# A nanobody against a DUF7683 domain

The starting design is a 121-residue nanobody modelled against a DUF7683 domain-containing protein from Chitinophagaceae. Every structure here is computed, and each verdict on binding is a prediction drawn from the modelled interface, not a measurement.

Target sequence: MGSKNLLDKLERVERTINIYRLSDDELIDEVNIDSISFESLTKIVPPPAEDPLLYDGYRLNAEQLKELNSQVDNKIDLRFDLFYYILVCGGVYNW

Starting nanobody: QVQLVESGGGLVQAGGSLRLSCAASGFTLSKYAVWWYRQAPGKEREWVAAIYDDGSYTWYADSVKGRFTISRDNAKNTVYLQMNSLKPEDTAVYYCNVKAPLRGGATEDYWGQGTQVTVSA

Predicted starting complex, target first:
């Protein structure tokens, strides 16, 4: 893994809801939510002034998750007794 | 080989206008959101404006809203910052920035060398 530049290898940018197990913080799943427009996303997760494009990770509360779930085709199973959910932005790279 | 190069800076009187360019080489800029930052002498670098990869969304710092416009020409691999109604407090080195998103919300930042903007009273 000696690549010094990622910029010429990026296939796409994607947004996911990452699902973590509360008991051990293990990443269980990544659910793509790119079907939700960025405009709609910012109404659900208002960007802070320092991160207007929501590039950081944001732990989602129940209200935000229920609203996101109402807009996706593949519903996320909401089990707050078992999991926590983080909105994440990431790159998909083509090596 | 990957490069960001800012241009278009200069000396201008207050109330004047400048158009900055950020040209990318060695990669396809249309895959990336682009930020403009600025840094005045003795101050920390601050963000100014951002544009999404397809140009569908733009954001501005409160200090420049209504005066600055970010745009992109993906066929030319270039992003622009149109600066109108310039004030002496806009004096700074202006940088463009591209972030390579990593897993887990982290990024790797790529910066140009900057272009100087000086606004005289």
């Amino acid at each position: 893994m000696g690549s010094k530049n990622l910029l010429d290898k990026l296939e796409r940018v994607e947004r996911t809801i990452n699902i973590y197990r509360l008991s051990d913080d293990e990443l269980i799943d990544e659910v793509n939510i790119d079907s939700i427009s960025f405009e709609s996303l910012t109404k659900i997760v208002p960007p802070p002034a320092e991160d207007p494009l929501l590039y950081d990770g944001y732990r989602l509360n129940a209200e935000q998750l229920k609203e996101l779930n109402s807009q996706v085709d593949n519903k996320i199973d909401l089990r707050f007794d078992l999991f926590y959910y983080i909105l994440v932005c990431g790159g998909v790279y083509n090596w | 080989q990957v490069q960001l190069v800012e241009s278009g800076g200069g000396l201008v009187q207050a109330g004047g206008s400048l158009r900055l360019s950020c040209a990318a080489s060695g990669f396809t800029l249309s895959k990336y959101a682009v930020w403009w930052y600025r840094q005045a002498p003795g101050k920390e670098r601050e963000w100014v404006a951002a544009i999404y990869d397809d140009g569908s969304y733009t954001w501005y710092a409160d200090s420049v809203k209504g005066r600055f416009t970010i745009s992109r020409d993906n066929a030319k691999n270039t992003v622009y910052l149109q600066m109108n109604s310039l004030k002496p407090e806009d004096t700074a080195v202006y940088y463009c920035n591209v972030k390579a998103p990593l897993r887990g919300g982290a990024t790797e930042d790529y910066w140009g060398q900057g272009t100087q903007v000086t606004v005289s009273a």

Numbering runs sequentially along each chain rather than following an antibody scheme. The nanobody's CDR1 lies against the target's N-terminal helix, around Leu7, while CDR3 reaches from that helix to the strand carrying Gly90 and Tyr93. Further along, nanobody Trp35, Trp47 and Trp59 meet the target loop containing Pro52, Leu53 and Tyr55. Nanobody Arg103 forms a salt bridge with target Glu30.

## The N-terminal helix and the Leu53 loop

The first mutant, Ala100Leu, enlarges a CDR3 side chain that rests on target Leu6. It is a far poorer predicted binder than the parent sequence. The model finds no reliable pose, so no contacts explain why leucine fares badly beside this hydrophobic surface.

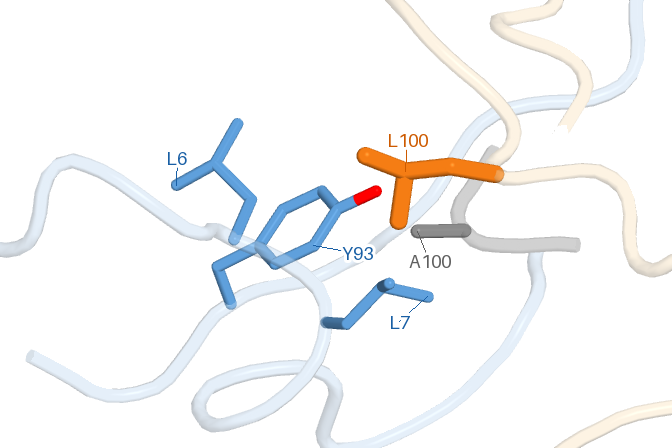
Ala100Leu near target Leu6, Leu7 and Tyr93, with the old side chain in gray, the new one in orange and target residues in blue. Throughout, dashed lines are the polar contacts of just the one model drawn; a bond that most other predictions lack is treated as absent in the text.

Ala50Phe puts a ring at a CDR2 position that has no consistent contact with the target. Predicted binding is reduced, and the pose is uncertain. The added bulk may crowd the neighbouring tryptophans or the target loop.

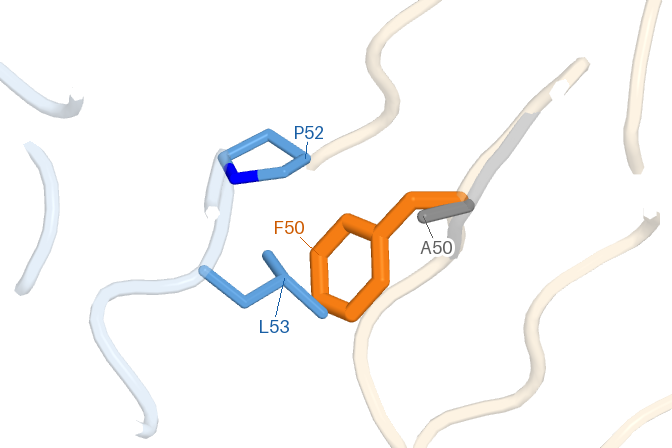
Ala50Phe laid onto the earlier design's pose, beside target Pro52 and Leu53.

In CDR1, Phe27 lies against target Leu7 and Asp8. With Phe27Leu, the nanobody is much less likely to bind, by the model. No convincing pose emerges, but since leucine is also hydrophobic, the ring's size or flatness may be what matters.

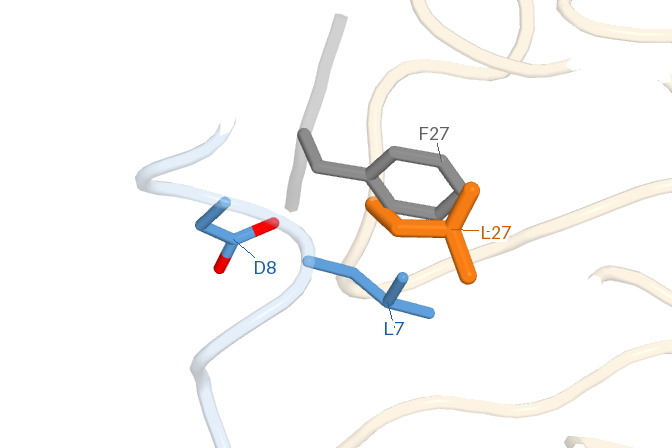
Phe27Leu beside target Leu7 and Asp8.

Ala100His returns to the alanine on target Leu6. This mutant underperforms in silico and cannot be placed with confidence. A polar ring may be a poor match for the leucines nearby.

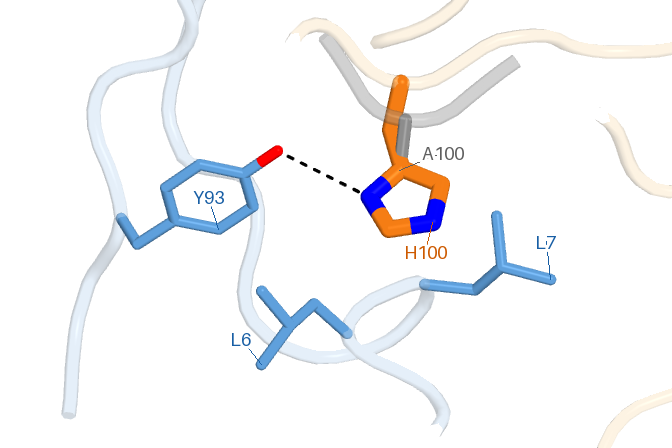
Ala100His near target Leu6, Leu7 and Tyr93.

## CDR1 around target Leu7

Phe27Trp enlarges the ring that touches target Leu7 and Asp8. Predicted binding is essentially unchanged. Tryptophan keeps Leu7 but not Asp8; elsewhere, nanobody Val98 leaves Leu7, and Lys31 and Tyr110 lose hydrogen bonds to the target backbone. Set beside the leucine result, this suggests that position 27 needs an aromatic ring. The parent sequence keeps phenylalanine.

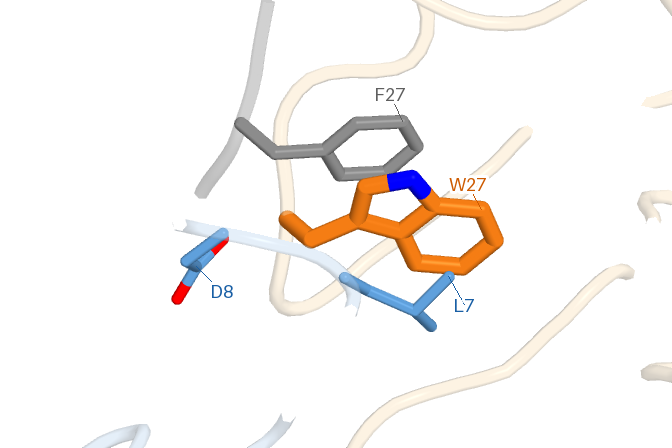
Phe27Trp beside target Leu7 and Asp8.

Nanobody Tyr32 contacts target Leu7 and Leu10 and hydrogen-bonds to the Leu7 backbone. The replacement Tyr32Arg is predicted to impair binding, and leaves the pose unresolved. Arginine can donate hydrogen bonds, but its flexible, charged side chain probably fits less well against two leucines.

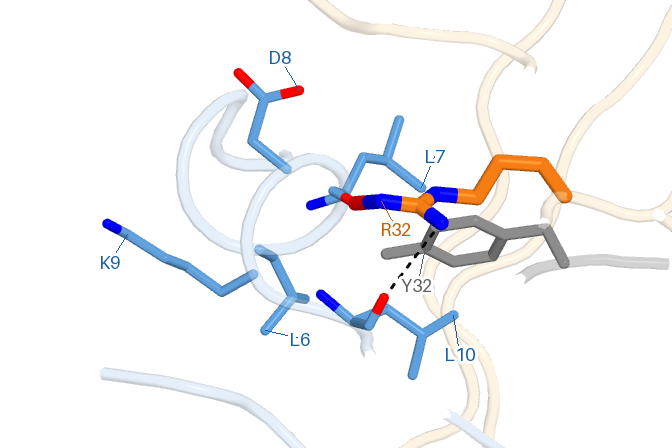
Tyr32Arg beside target residues Leu6 through Leu10.

Tyr32His sets a smaller ring against the same two leucines and backbone. The mutant is a better predicted binder and becomes the parent sequence. Histidine preserves both the packing and the hydrogen bond. Nanobody Lys31 trades its bond to the target backbone for a salt bridge with Glu11, Pro101 gains target Cys89, and Tyr110 loses its bond to the Leu6 backbone. The compact ring may do tyrosine's job while letting its neighbours settle more favourably.

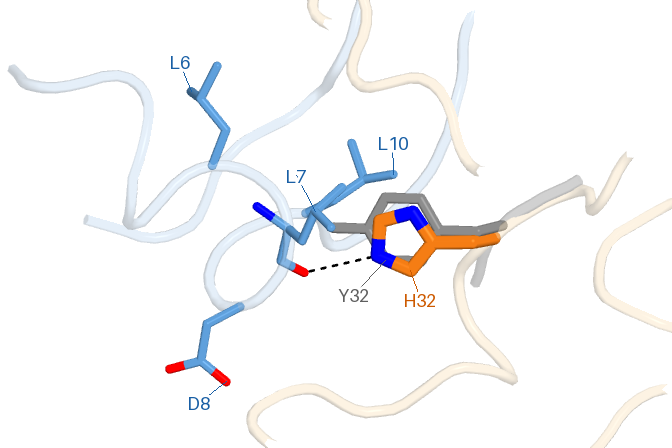
Tyr32His with target Leu6, Leu7, Asp8 and Leu10.

## The helix face and the CDR2 flank

Gly26Asp and Ala50Leu come together, at nanobody positions that only graze target Asp8 and Leu53, respectively. The pair makes binding less likely, by the model. The Asp26 backbone hydrogen-bonds to target Asn5, and Leu50 meets Pro52 and Leu53. Other contacts shift too, and the salt bridge from nanobody Lys31 to target Glu11 disappears. Neither replacement can be blamed alone, though this is the second larger residue at position 50 to accompany a decline.

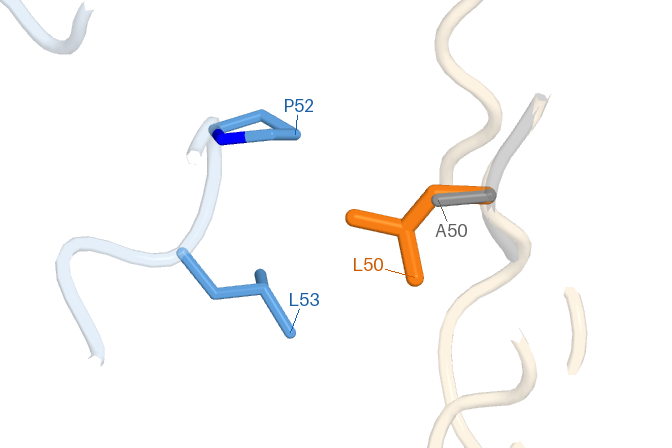
Ala50Leu beside target Pro52 and Leu53, with the old binder laid onto the new pose.

The next mutant combines Tyr57Arg, at a CDR2 ring resting on target Phe38, with Ala100Leu, at the alanine on target Leu6. It outperforms the parent sequence in silico, and both replacements are carried forward. Leu100 now reaches target Leu6, Leu7, Leu10 and Tyr93, whereas Arg57 only brushes Phe38 and Glu39. The Thr28 backbone also gains a hydrogen bond to target Asp8. Leucine evidently can fit at position 100, so its earlier result seems to depend on the surrounding sequence. This mutant alone cannot divide the credit.

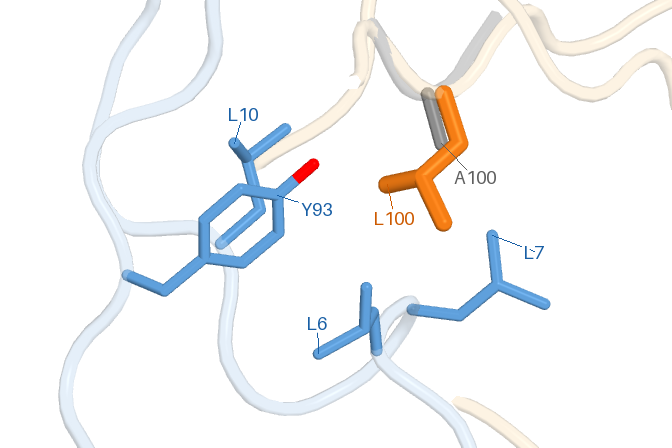
Ala100Leu among target Leu6, Leu7, Leu10 and Tyr93.

Phe27Leu is tried on this parent sequence, where the phenylalanine contacts only target Leu7. Predicted binding falls sharply. Leucine still touches Leu7, so the contacts do not explain the loss. The ring may also support the shape of CDR1, a common role for an aromatic residue here.

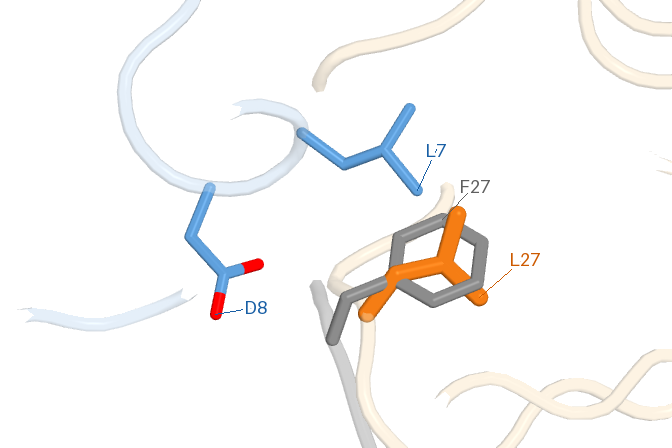
Phe27Leu next to target Leu7 and Asp8.

Phe27Gln and Val98Glu alter two nanobody residues at target Leu7, the first packed against it and the second just within reach. The result is a much poorer predicted binder, with no dependable pose. Polar and charged groups probably suit this leucine badly, although the two effects cannot be separated.

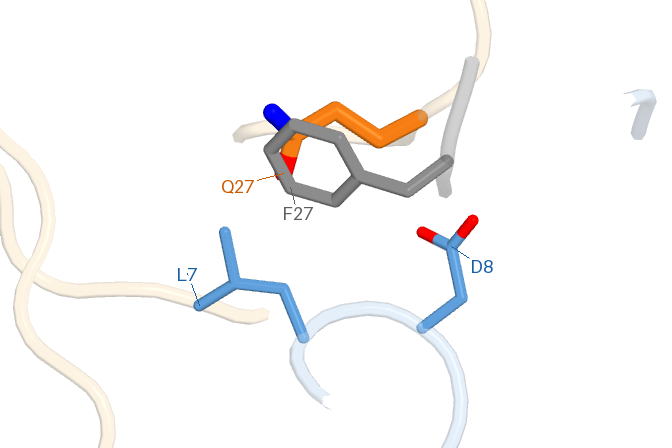
Phe27Gln next to target Leu7 and Asp8.

## CDR2 and CDR3 across the target's loop and strands

Asp53His changes a CDR2 residue that has no lasting contact with the target. The mutant is about as likely to bind, by the model, and is not kept. Histidine makes no regular contact either, which probably explains the indifference.

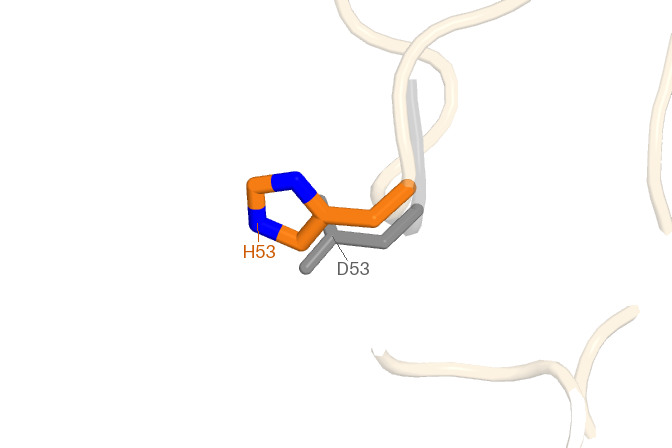
Asp53His, with no target residue close enough to be drawn.

Leu100Ala takes back the nanobody leucine that spans target Leu6, Leu7, Leu10 and Tyr93. Predicted binding hardly changes, and leucine stays in the parent sequence. Alanine retains only Leu6, while nanobody Phe27 regains target Asp8 and Val98 regains Leu7. Leucine's extra contacts therefore seem dispensable, which points to Tyr57Arg as the main source of the earlier gain, perhaps through attraction to target Glu39.

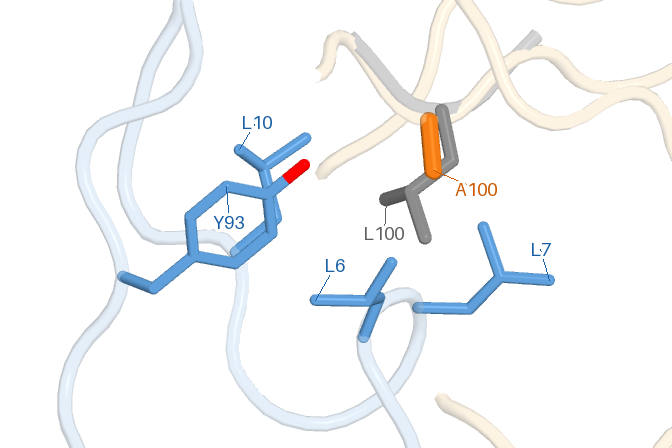
Leu100Ala among target Leu6, Leu7, Leu10 and Tyr93.

Tyr52Asp swaps a CDR2 ring lying on target Leu53 for a short acidic side chain. It is predicted to improve binding and joins the parent sequence. Asp52 has no persistent target contact. Elsewhere, nanobody Lys31 packs against target Glu11 and Trp47 against Ala49, while Pro101 loses Gly91 and Thr107 loses Tyr55. Removing the ring may let the nanobody seat itself better, but the contacts offer no clear explanation.

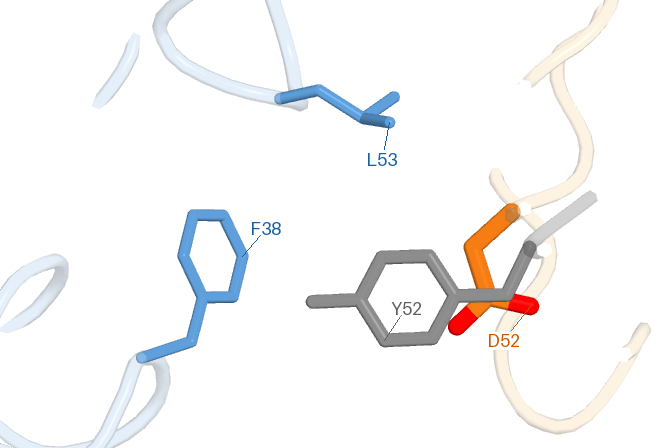
Tyr52Asp near target Phe38 and Leu53.

Thr28Lys and Pro101Thr are made together. The nanobody's Thr28 backbone hydrogen-bonds to target Asp8; Pro101 lies on target Tyr55, Cys89 and Gly90, with its backbone bonded to Tyr93. The double mutant underperforms in silico. Thr101 keeps proline's contacts and adds a hydrogen bond to the target Gly91 backbone, but Lys28 makes no stable contact and Leu100 loses target Leu10. The cost could come from the missing Asp8 bond, a CDR3 loosened by losing proline, or both.

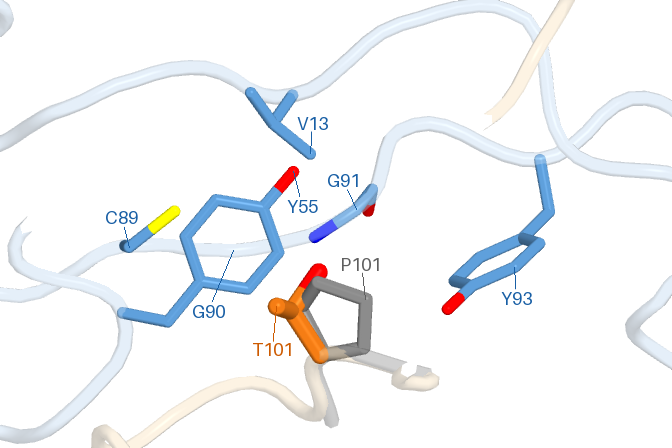
Pro101Thr with target Val13, Tyr55, Cys89, Gly90, Gly91 and Tyr93.

Asp52Tyr restores a ring where aspartate stands clear of the target, and Trp59Val shrinks a nanobody residue that covers target Phe38, Pro52 and Leu53. Together they are predicted to impair binding severely. Tyr52 contacts Phe38 and Leu53, but Val59 scarcely reaches Leu53, and nanobody Arg103 loses its salt bridge to target Glu30. The fall is larger than the earlier gain from Tyr52Asp, suggesting that the loss of tryptophan's broad surface adds to the damage.

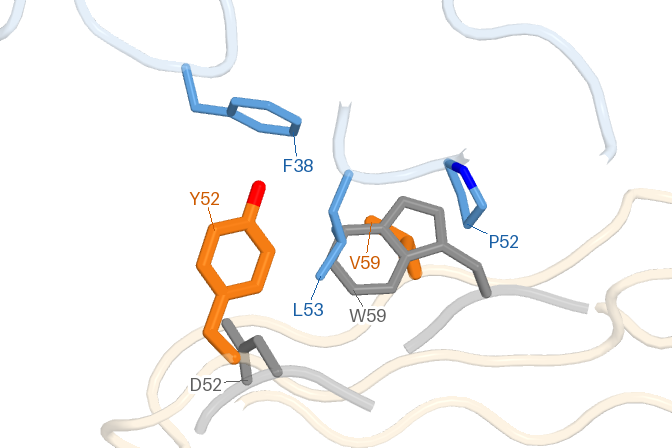
Trp59Val and Asp52Tyr near target Phe38, Pro52 and Leu53.

## The whole interface

The best design carries Tyr32His, Tyr52Asp, Tyr57Arg and Ala100Leu. It is a far better predicted binder than the start, though confidence in its interface is only moderate. In this model, nanobody Arg57 rests on target Phe38 and forms a salt bridge with Glu39.

Final nanobody: QVQLVESGGGLVQAGGSLRLSCAASGFTLSKHAVWWYRQAPGKEREWVAAIDDDGSRTWYADSVKGRFTISRDNAKNTVYLQMNSLKPEDTAVYYCNVKLPLRGGATEDYWGQGTQVTVSA

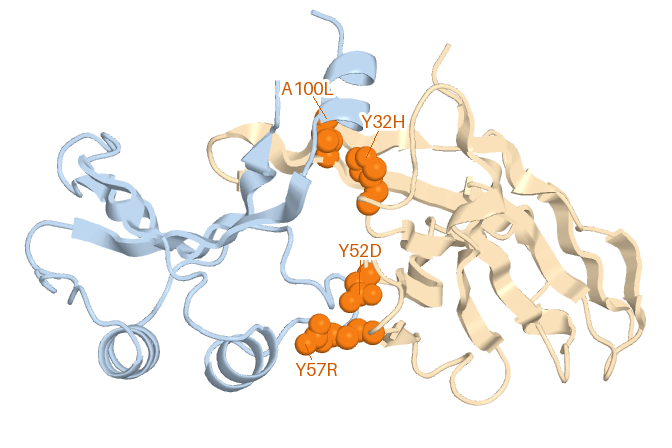
The final complex, with the target in pale blue, the nanobody in pale orange and the side chains that differ from the start as orange spheres.

The predictions favor a binder that covers two hydrophobic patches on this target. At the helix, around target Leu7 and Leu10, they favor phenylalanine or tryptophan at nanobody position 27 and histidine at 32, which both packs and hydrogen-bonds to the backbone. Position 100 takes alanine or leucine once His32 and Arg57 are present. At the second patch, formed by target Phe38, Pro52, Leu53 and Tyr55, they favor keeping Trp59, with alanine at 50 and aspartate over tyrosine at 52. Nanobody Trp35 and Trp47 also lie on this patch, but are never varied.

Around these patches, the best model pairs nanobody Lys31, Arg57 and Arg103 with target Glu11, Glu39 and Glu30, and lays Pro101 against the Cys89 strand. The predictions argue against a non-aromatic residue at 27, arginine at 32, histidine at 100 and bulk at 50. With less certainty, since these come only from paired replacements, they also disfavor a charge beside target Leu7, a small residue at 59, and replacing Thr28 and Pro101 together.